Shaping an antibody Fv against a salmon louse death domain protein

A tyrosine, able to offer both an aromatic face and a hydrogen bond, stood out at the site examined here. It lay in a helix of the death domain-containing protein of Lepeophtheirus salmonis, near a short loop and several arginines. The structures and binding effects described here all came from computation, with nothing measured in the laboratory.

Target sequence: MNEFNVEDLCLELTKKCVSWRRLGTMCDFSYACLDRLYGDCDNDDAIMIHKILVRWILCRDKEATYFALKKILEELGQDASIVFESWMSRNLALT

Starting Fv: VH: DVQLQESGPGLVKPSQSLSLTCSVTGYSSTSSYIDNWIRQFPGNKLEWMGYITSDGNTVYNPSLKNRVSITRDTSKNQFFLKLNSVTAEDTARYYCTRYDGNNYYWGQGTLVTVSA VL: DIVMTQSQKFMSTSVGDRVSITCKASQNILKELAWYQQKPGQSPKLLIYSATNRYTGVPDRFTGSGSGTDFTLTINNMKSEDLADYFCQQDLKDPFTFGAGTKLELK

The two are predicted to dock like this:
């Protein structure tokens, strides 16, 4: 649940040009919800990615696990998967 | 401002396809938008049927079981609903709507009756 | 699908009253809830978006509150033109879903 510190992860995903649209869709948020949120971020992709992950954690509560996040990031591609594995090494949470 | 108007046949026979057009007029300051079809049954229940985005992406209500198709003609500022294999349960008032990040626009709605 | 429940189908009220219409989501939708007003023969009109924000042109007697799963639309100082059907709708997830509506009537 609130066991994620995702700020560093979001910065690294942004550096790898991870699409916030694809991330948000994989997090099961609607197009309308994502468009409204992006407008509130002044079209800043780093802020958007961070808000998407925070909202996902809040909505999923107990189901917002590192395993679930791993599956989402694997679907986004190899760069996102590599960033996640590096982030996990630094922030290790065992299941 | 943006204005939406639905058009199409008001009567459709069972097992045929329902086809509607939404015509969009007026000026918008945004190029990003989401165009929806929503229907209202007798008894006032509302059902979102699906949308098409300004990028051409579509999402449909799974309850319609692949009977629905939403398309657009950007040169005419129109988007379309096609609903296949209709039954009397598809009798409803059909609305087109647009969300453009700031504003929510609704058409007047058009009544479609499915009857032999 | 996220089920939106409006447990009150009908509410009797009087001009000048404070009226509260409730909506419950079957799962956490954060603040991604809209309230619509619909009068006979008209399309729905947006009143409240993002649970608490009044849409342009909506009188300040309409107030939205709540987050998560429990939401309320409150009308302070009810007026005769407020007699209508009221629907909640979530747009956090596809498919977008609506409550069944609450009809506001005079006593």
């Amino acid at each position: 649940m609130n066991e994620f510190n995702v700020e560093d992860l979001c910065l690294e995903l942004t550096k790898k040009c991870v699409s916030w649209r694809r991330l948000g869709t994989m997090c099961d948020f609607s197009y309308a919800c994502l468009d409204r949120l992006y407008g509130d971020c002044d079209n800043d992709d780093a802020i958007m990615i961070h808000k998407i992950l925070v909202r996902w954690i809040l909505c999923r509560d107990k189901e917002a696990t590192y395993f679930a996040l791993k599956k989402i990031l694997e679907e986004l591609g190899q760069d996102a998967s590599i960033v996640f594995e590096s982030w996990m090494s630094r922030n290790l949470a065992l299941t | 401002d943006v204005q939406l108007q639905e058009s199409g046949p008001g009567l459709v026979k069972p097992s045929q396809s329902l086809s509607l057009t939404c015509s969009v007029t007026g000026y918008s300051s945004t190029s990003s938008y989401i165009d929806n079809w929503i229907r209202q049954f007798p008894g006032n229940k509302l059902e979102w049927m699906g949308y098409i985005t300004s990028d051409g992406n579509t999402v449909y209500n799974p309850s319609l079981k692949n009977r629905v198709s939403i398309t657009r003609d950007t040169s005419k500022n129109q988007f379309f609903l096609k609903l296949n294999s209709v039954t009397a349960e598809d009798t409803a008032r059909y609305y087109c709507t647009r969300y453009d990040g700031n504003n929510y626009y609704w058409g007047q709605g058009t009544l479609v009756t499915v009857s032999a | 699908d996220i089920v939106m429940t409006q447990s009150q189908k009908f509410m009797s009220t009087s001009v000048g009253d404070r009226v509260s219409i409730t909506c419950k989501a079957s799962q956490n939708i954060l603040k991604e809830l809209a309230w619509y007003q619909q009068k006979p023969g008209q399309s729905p009109k947006l009143l409240i978006y993002s649970a608490t924000n009044r849409y342009t042109g909506v009188p300040d007697r309409f107030t939205g509150s709540g987050s998560g799963t429990d939401f309320t639309l409150t009308i302070n100082n009810m007026k005769s033109e407020d007699l209508a059907d009221y629907f909640c709708q979530q747009d956090l997830k596809d498919p977008f879903t609506f409550g069944a509506g609450t009809k506001l009537e005079l006593k």

Numbering runs sequentially along each chain. Binder residues carry the label VH or VL, and unlabelled residues belong to the target. Each step mutated the template, meaning the best design so far.

In the starting model, VH I34, VH Y51 and VH T53 gathered around the tyrosine, Y31. CDR-L3 followed the loop from D28 to S30. VH Y104 hydrogen-bonded to R36, VL D91 and VL E32 formed salt bridges with it, and VL E32 also reached R55.

The first step combined VH Y104D with VL D94T and was strongly disfavored by the calculation. VH Y104 had bonded to R36, and VL D94 had rested against S30. The mutant could not be placed reliably on the target, so its contacts were unknown, and neither mutation could be singled out. The starting design remained the template.

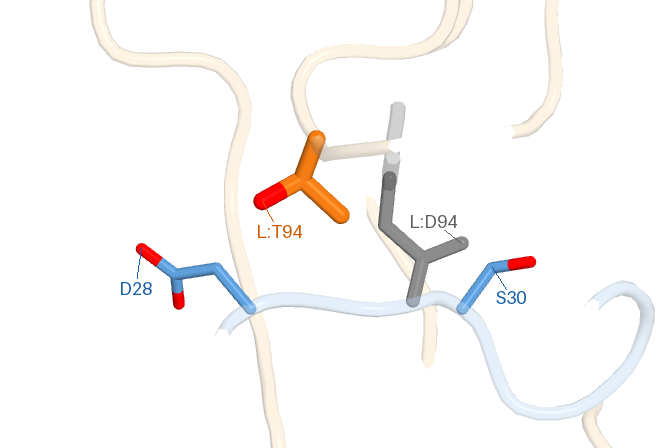
VL D94T near target D28 and S30, with the old side chain in gray, the new one in orange and target residues in blue. In every panel, a dashed line is a polar contact in that particular model; the text follows the consensus of the predictions, so the two can differ.

VH I34R, in CDR-H1, was predicted to bind more weakly. The isoleucine had lain against Y31 and A32, whereas the arginine variant gave no dependable model of the complex. A long, charged side chain probably suited this nonpolar contact poorly, and it was dropped.

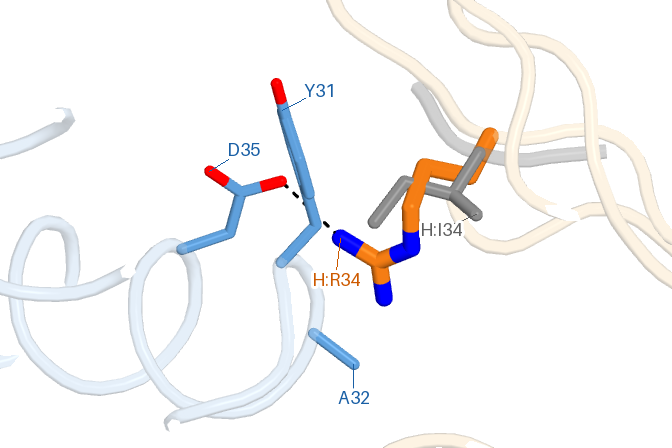
VH I34R with target Y31, A32 and D35.

VL K93F, in CDR-L3, was favored by the calculation. The lysine had formed a salt bridge with D28 but also brought its positive charge close to R60. Phenylalanine gave up the bridge and spread across D28, F29, C59 and R60. Nearby, VL Q27 gained a hydrogen bond to R60 and VL D94 a backbone bond to D28, although VL L92 lost one to S30. Broader packing and relief of repulsion plausibly outweighed the losses. This design became the template.

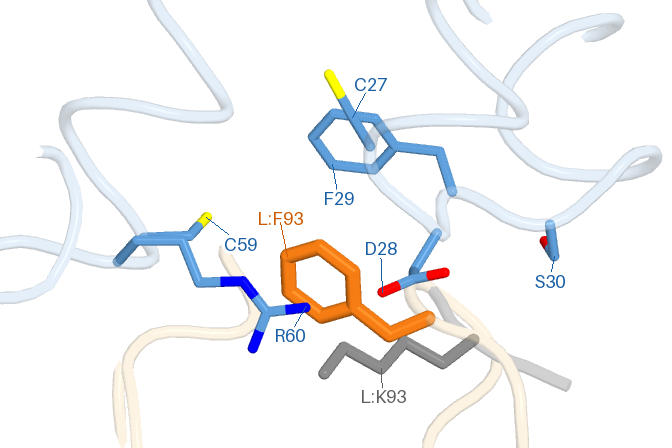
VL K93F among target D28, F29, C59 and R60.

With VL D91K, predicted binding was much weaker. The backbone hydrogen bond to S30 survived, since it needed no particular side chain, but the salt bridge to R36 disappeared. VH I34 also lost touch with Y31, and VH Y99 with A32. Replacing an arginine's acidic partner with a positive charge was the likely cause, and the aspartate stayed.

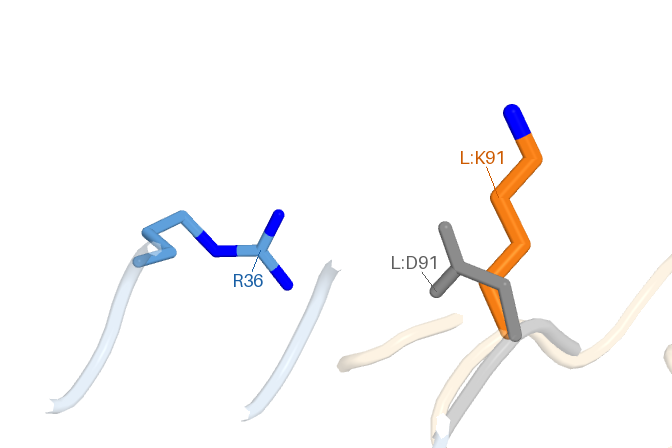
VL D91K beside target R36.

The next step paired VL L92F with VL F93M, and the calculation disfavored it. VL F92 kept the leucine's contacts with F29 and C33 and added C59, while VL M93 no longer reached C59. The hydrogen bonds from VL Q27 to R60 and from VH Y51 to the Y31 backbone were lost. Shifting the ring along the loop may have altered how the whole Fv sat. Neither mutation was kept.

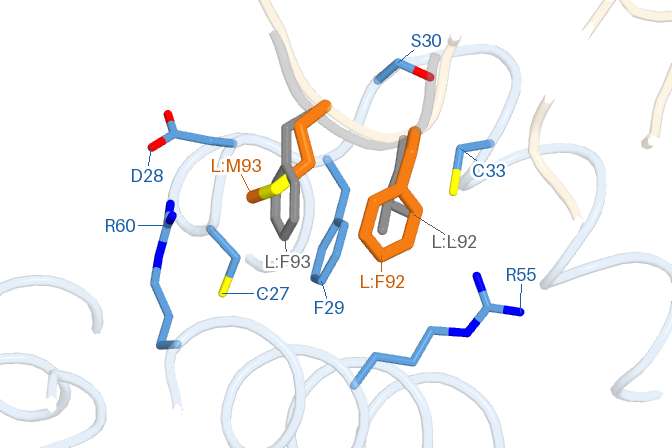
VL L92F and VL F93M with target D28, F29, C33 and R60.

VL L30M together with VL D91M was also predicted to bind more weakly. VL L30 had touched R55, L58 and C59, and methionine there missed L58. VL M91 retained the backbone bond to S30 but could form no salt bridge with R36. That loss echoed VL D91K, although the pairing left each mutation's share uncertain. The template was unchanged.

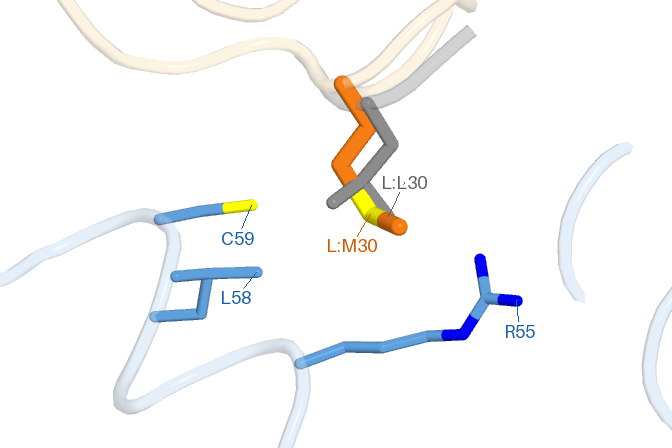
VL L30M against target R55, L58 and C59.

The calculation disfavored VL D94N as a single mutation. Like aspartate, asparagine made a backbone hydrogen bond with D28 and lay against S30, and VL L92 even gained contact with C59. The contacts did not explain the result, and the mutation was set aside.

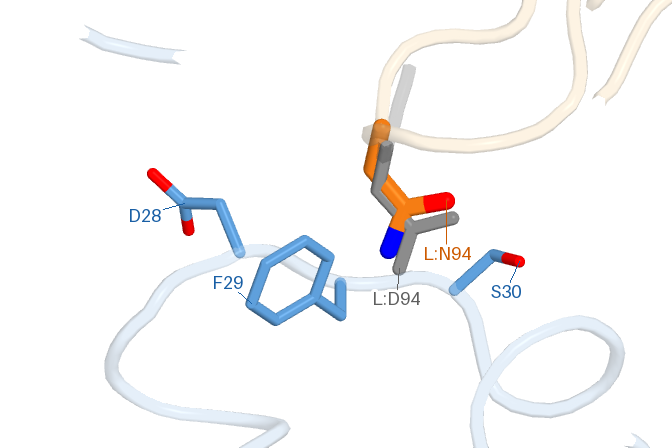
VL D94N beside target D28, F29 and S30.

Combining VL L30F and VL F93E led to weaker predicted binding. VL F30 touched the same residues as the leucine had. VL E93 formed a salt bridge with R60, but of the former ring's packing it kept only F29. The hydrogen bonds from VL Q27 and VH Y51 vanished, while others appeared at Y31 and S30. This suggested that pairing a charge was no substitute for covering the patch, though VL L30F may have contributed. Both were discarded.

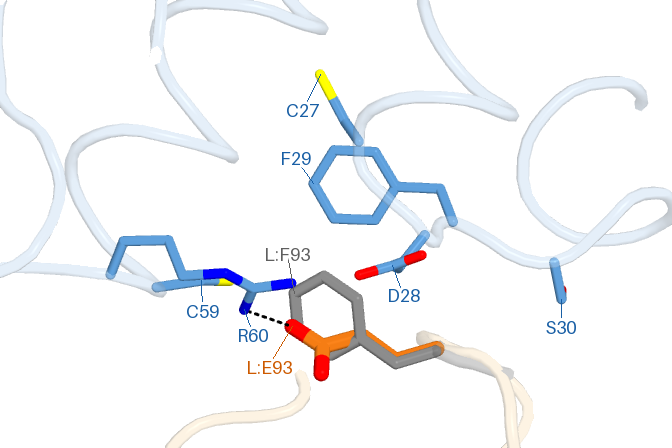
VL F93E with target D28, F29, C59 and R60.

VH T53I, in CDR-H2, left predicted binding essentially unchanged. Threonine and isoleucine, both branched at the beta carbon, each leaned on Y31, so the hydroxyl appeared dispensable. The template kept its threonine.

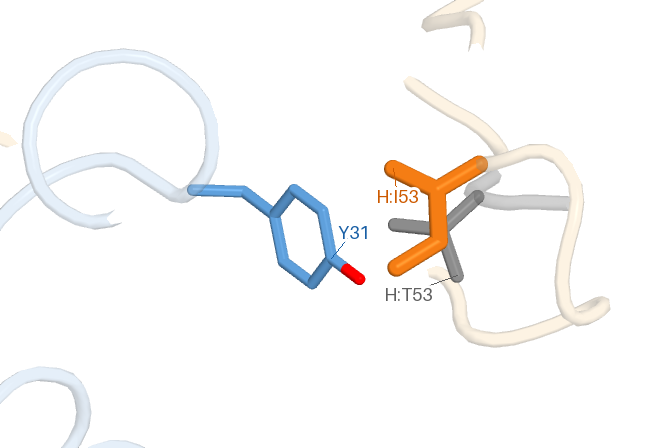
VH T53I against target Y31.

VH N103P with VL D94N was predicted to bind more tightly. VH position 103, in CDR-H3, had no consistent contact with the target before or after. VL N94 preserved the contacts with D28 and S30, and VH I34 lost A32. Since VL D94N alone had been disfavored on this same template, the proline appeared responsible, at least in this pairing. It may have restricted the loop's shape, which the contacts could not show. Both mutations entered the template.

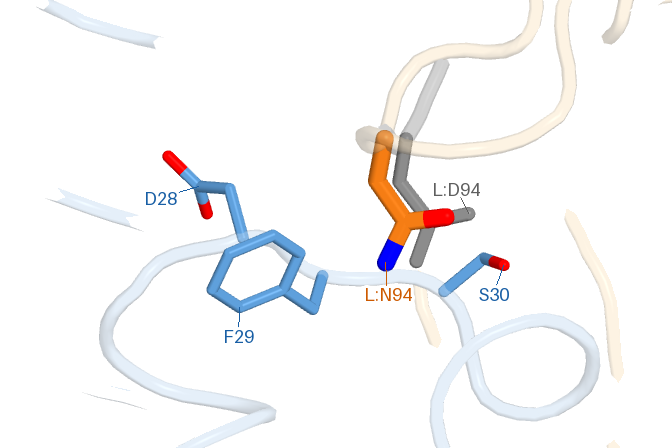
VL D94N near target D28, F29 and S30.

The calculation favored the next pair, VH S32R and VH T53I. VH S32 had hydrogen-bonded to Y31 in the template, whereas the arginine sat near the like charge of R21, ordinarily a liability. VH I53 stayed against Y31. Elsewhere, VH Y99 gained packing and a hydrogen bond with D35. The earlier neutral result for VH T53I hinted that the arginine mattered, perhaps indirectly through this new contact, but it was never tested alone. The pair was carried forward.

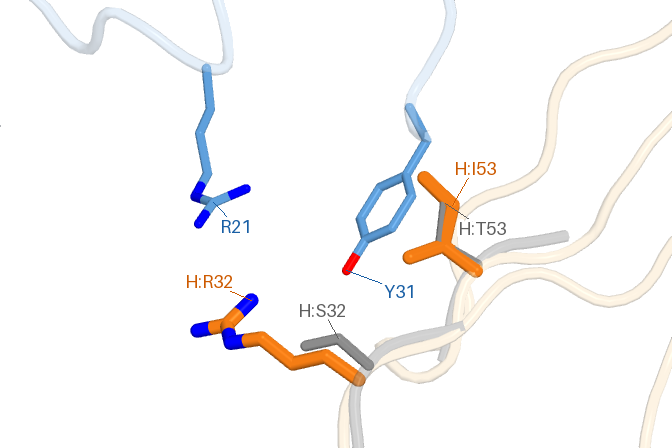
VH S32R and VH T53I with target R21 and Y31.

VL L30S plus VL F93K was predicted to bind far more weakly. The leucine had covered R55, L58 and C59, and the phenylalanine had covered the adjoining patch through to R60. No trustworthy binding arrangement emerged for the mutant. Removing both hydrophobic side chains, while returning a positive charge to the neighborhood of R60, probably cost too much, and the template stood.

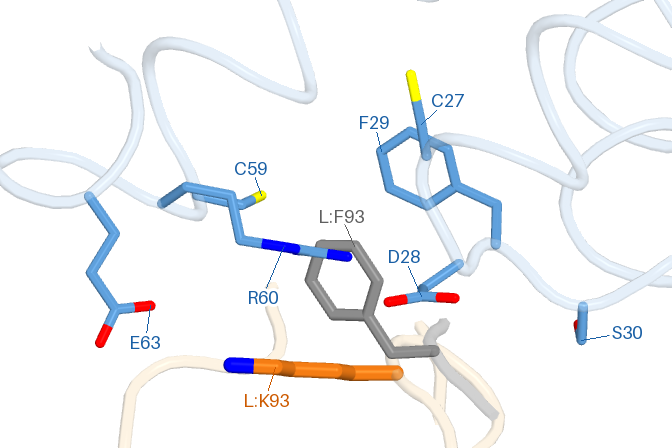
VL F93K with target D28, F29, C59 and R60.

VH I34T and VL N94S, made together, were disfavored by the calculation. Threonine still touched Y31, and serine kept the backbone bond with D28 but lost contact with S30. VH R32 gained contact with R21. Either smaller side chain may have filled its space less well, and neither was retained.

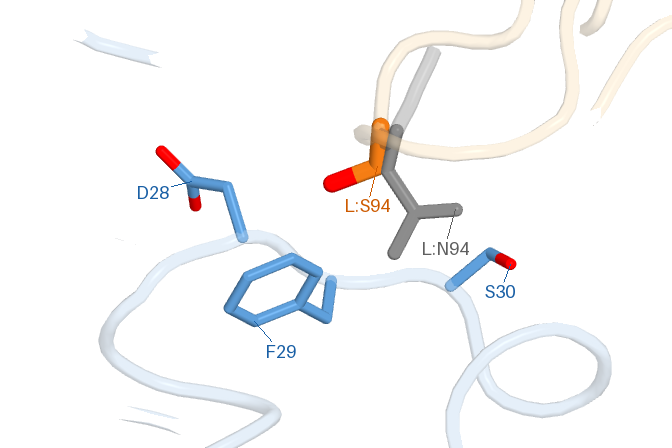
VL N94S beside target D28, F29 and S30.

For VL N94K, the prediction was much weaker binding. Lysine preserved the backbone bond but lay against D28 instead of S30, with no salt bridge to the aspartate. Its length or charge may have been awkward here, although the contacts hardly accounted for so large an effect. Asparagine stayed.

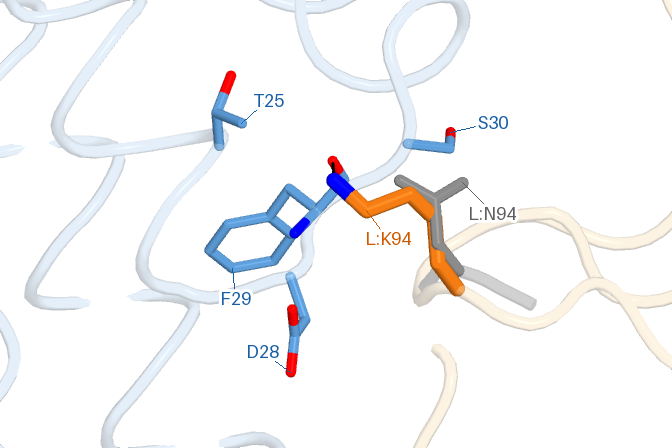
VL N94K with target T25, D28, F29 and S30.

VH Y99R, in CDR-H3, was heavily disfavored by the calculation. The tyrosine had nestled against A32 and D35 and hydrogen-bonded to D35. Arginine lost these contacts and put a positive charge near R36, a likely source of repulsion. A new salt bridge from VH R32 to D35 did not compensate, and the mutation was rejected.

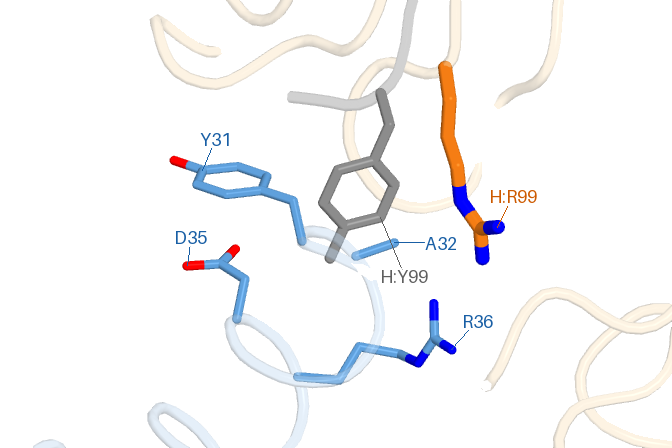
VH Y99R among target Y31, A32, D35 and R36.

The best design overall was therefore the template carrying VH S32R, VH T53I, VH N103P, VL K93F and VL D94N. Its interface was modelled with confidence, and it was predicted to bind much more tightly than the starting Fv.

Final Fv: VH: DVQLQESGPGLVKPSQSLSLTCSVTGYSSTSRYIDNWIRQFPGNKLEWMGYIISDGNTVYNPSLKNRVSITRDTSKNQFFLKLNSVTAEDTARYYCTRYDGNPYYWGQGTLVTVSA VL: DIVMTQSQKFMSTSVGDRVSITCKASQNILKELAWYQQKPGQSPKLLIYSATNRYTGVPDRFTGSGSGTDFTLTINNMKSEDLADYFCQQDLFNPFTFGAGTKLELK

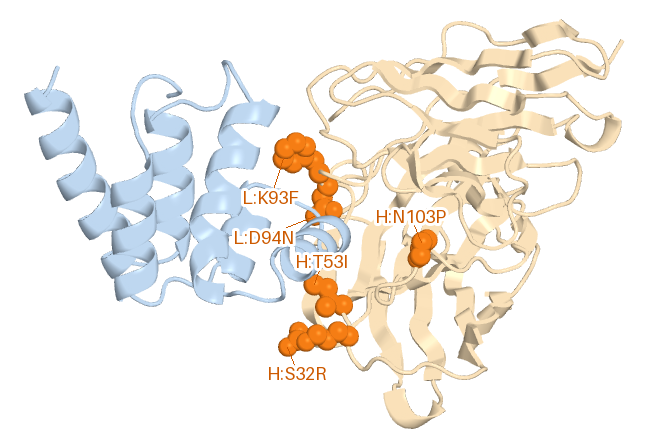
The whole final complex, with the target in pale blue, the binder in pale orange and side chains that differ from the start as orange spheres.

For this target, the predictions favored hydrophobic cover around C59, supplied by phenylalanine at VL 93 and leucines at VL 30 and VL 92. They favored an acid at VL 91 facing R36, in a pose where VL E32 also bridged R36 and R55. Along the loop from D28 to S30, CDR-L3 supplied backbone hydrogen bonds, and the best design had asparagine at VL 94, accepted only alongside proline at VH 103. Around Y31, the favored arrangement used isoleucine at VH 34, tyrosine at VH 51 and either threonine or isoleucine at VH 53, with tyrosine at VH 99 reaching D35. The calculations argued against positive side chains at VH 34, VH 99, VL 91, VL 93 and VL 94. VH R32, present in the best design despite lying near R21, showed that charge had to be judged position by position.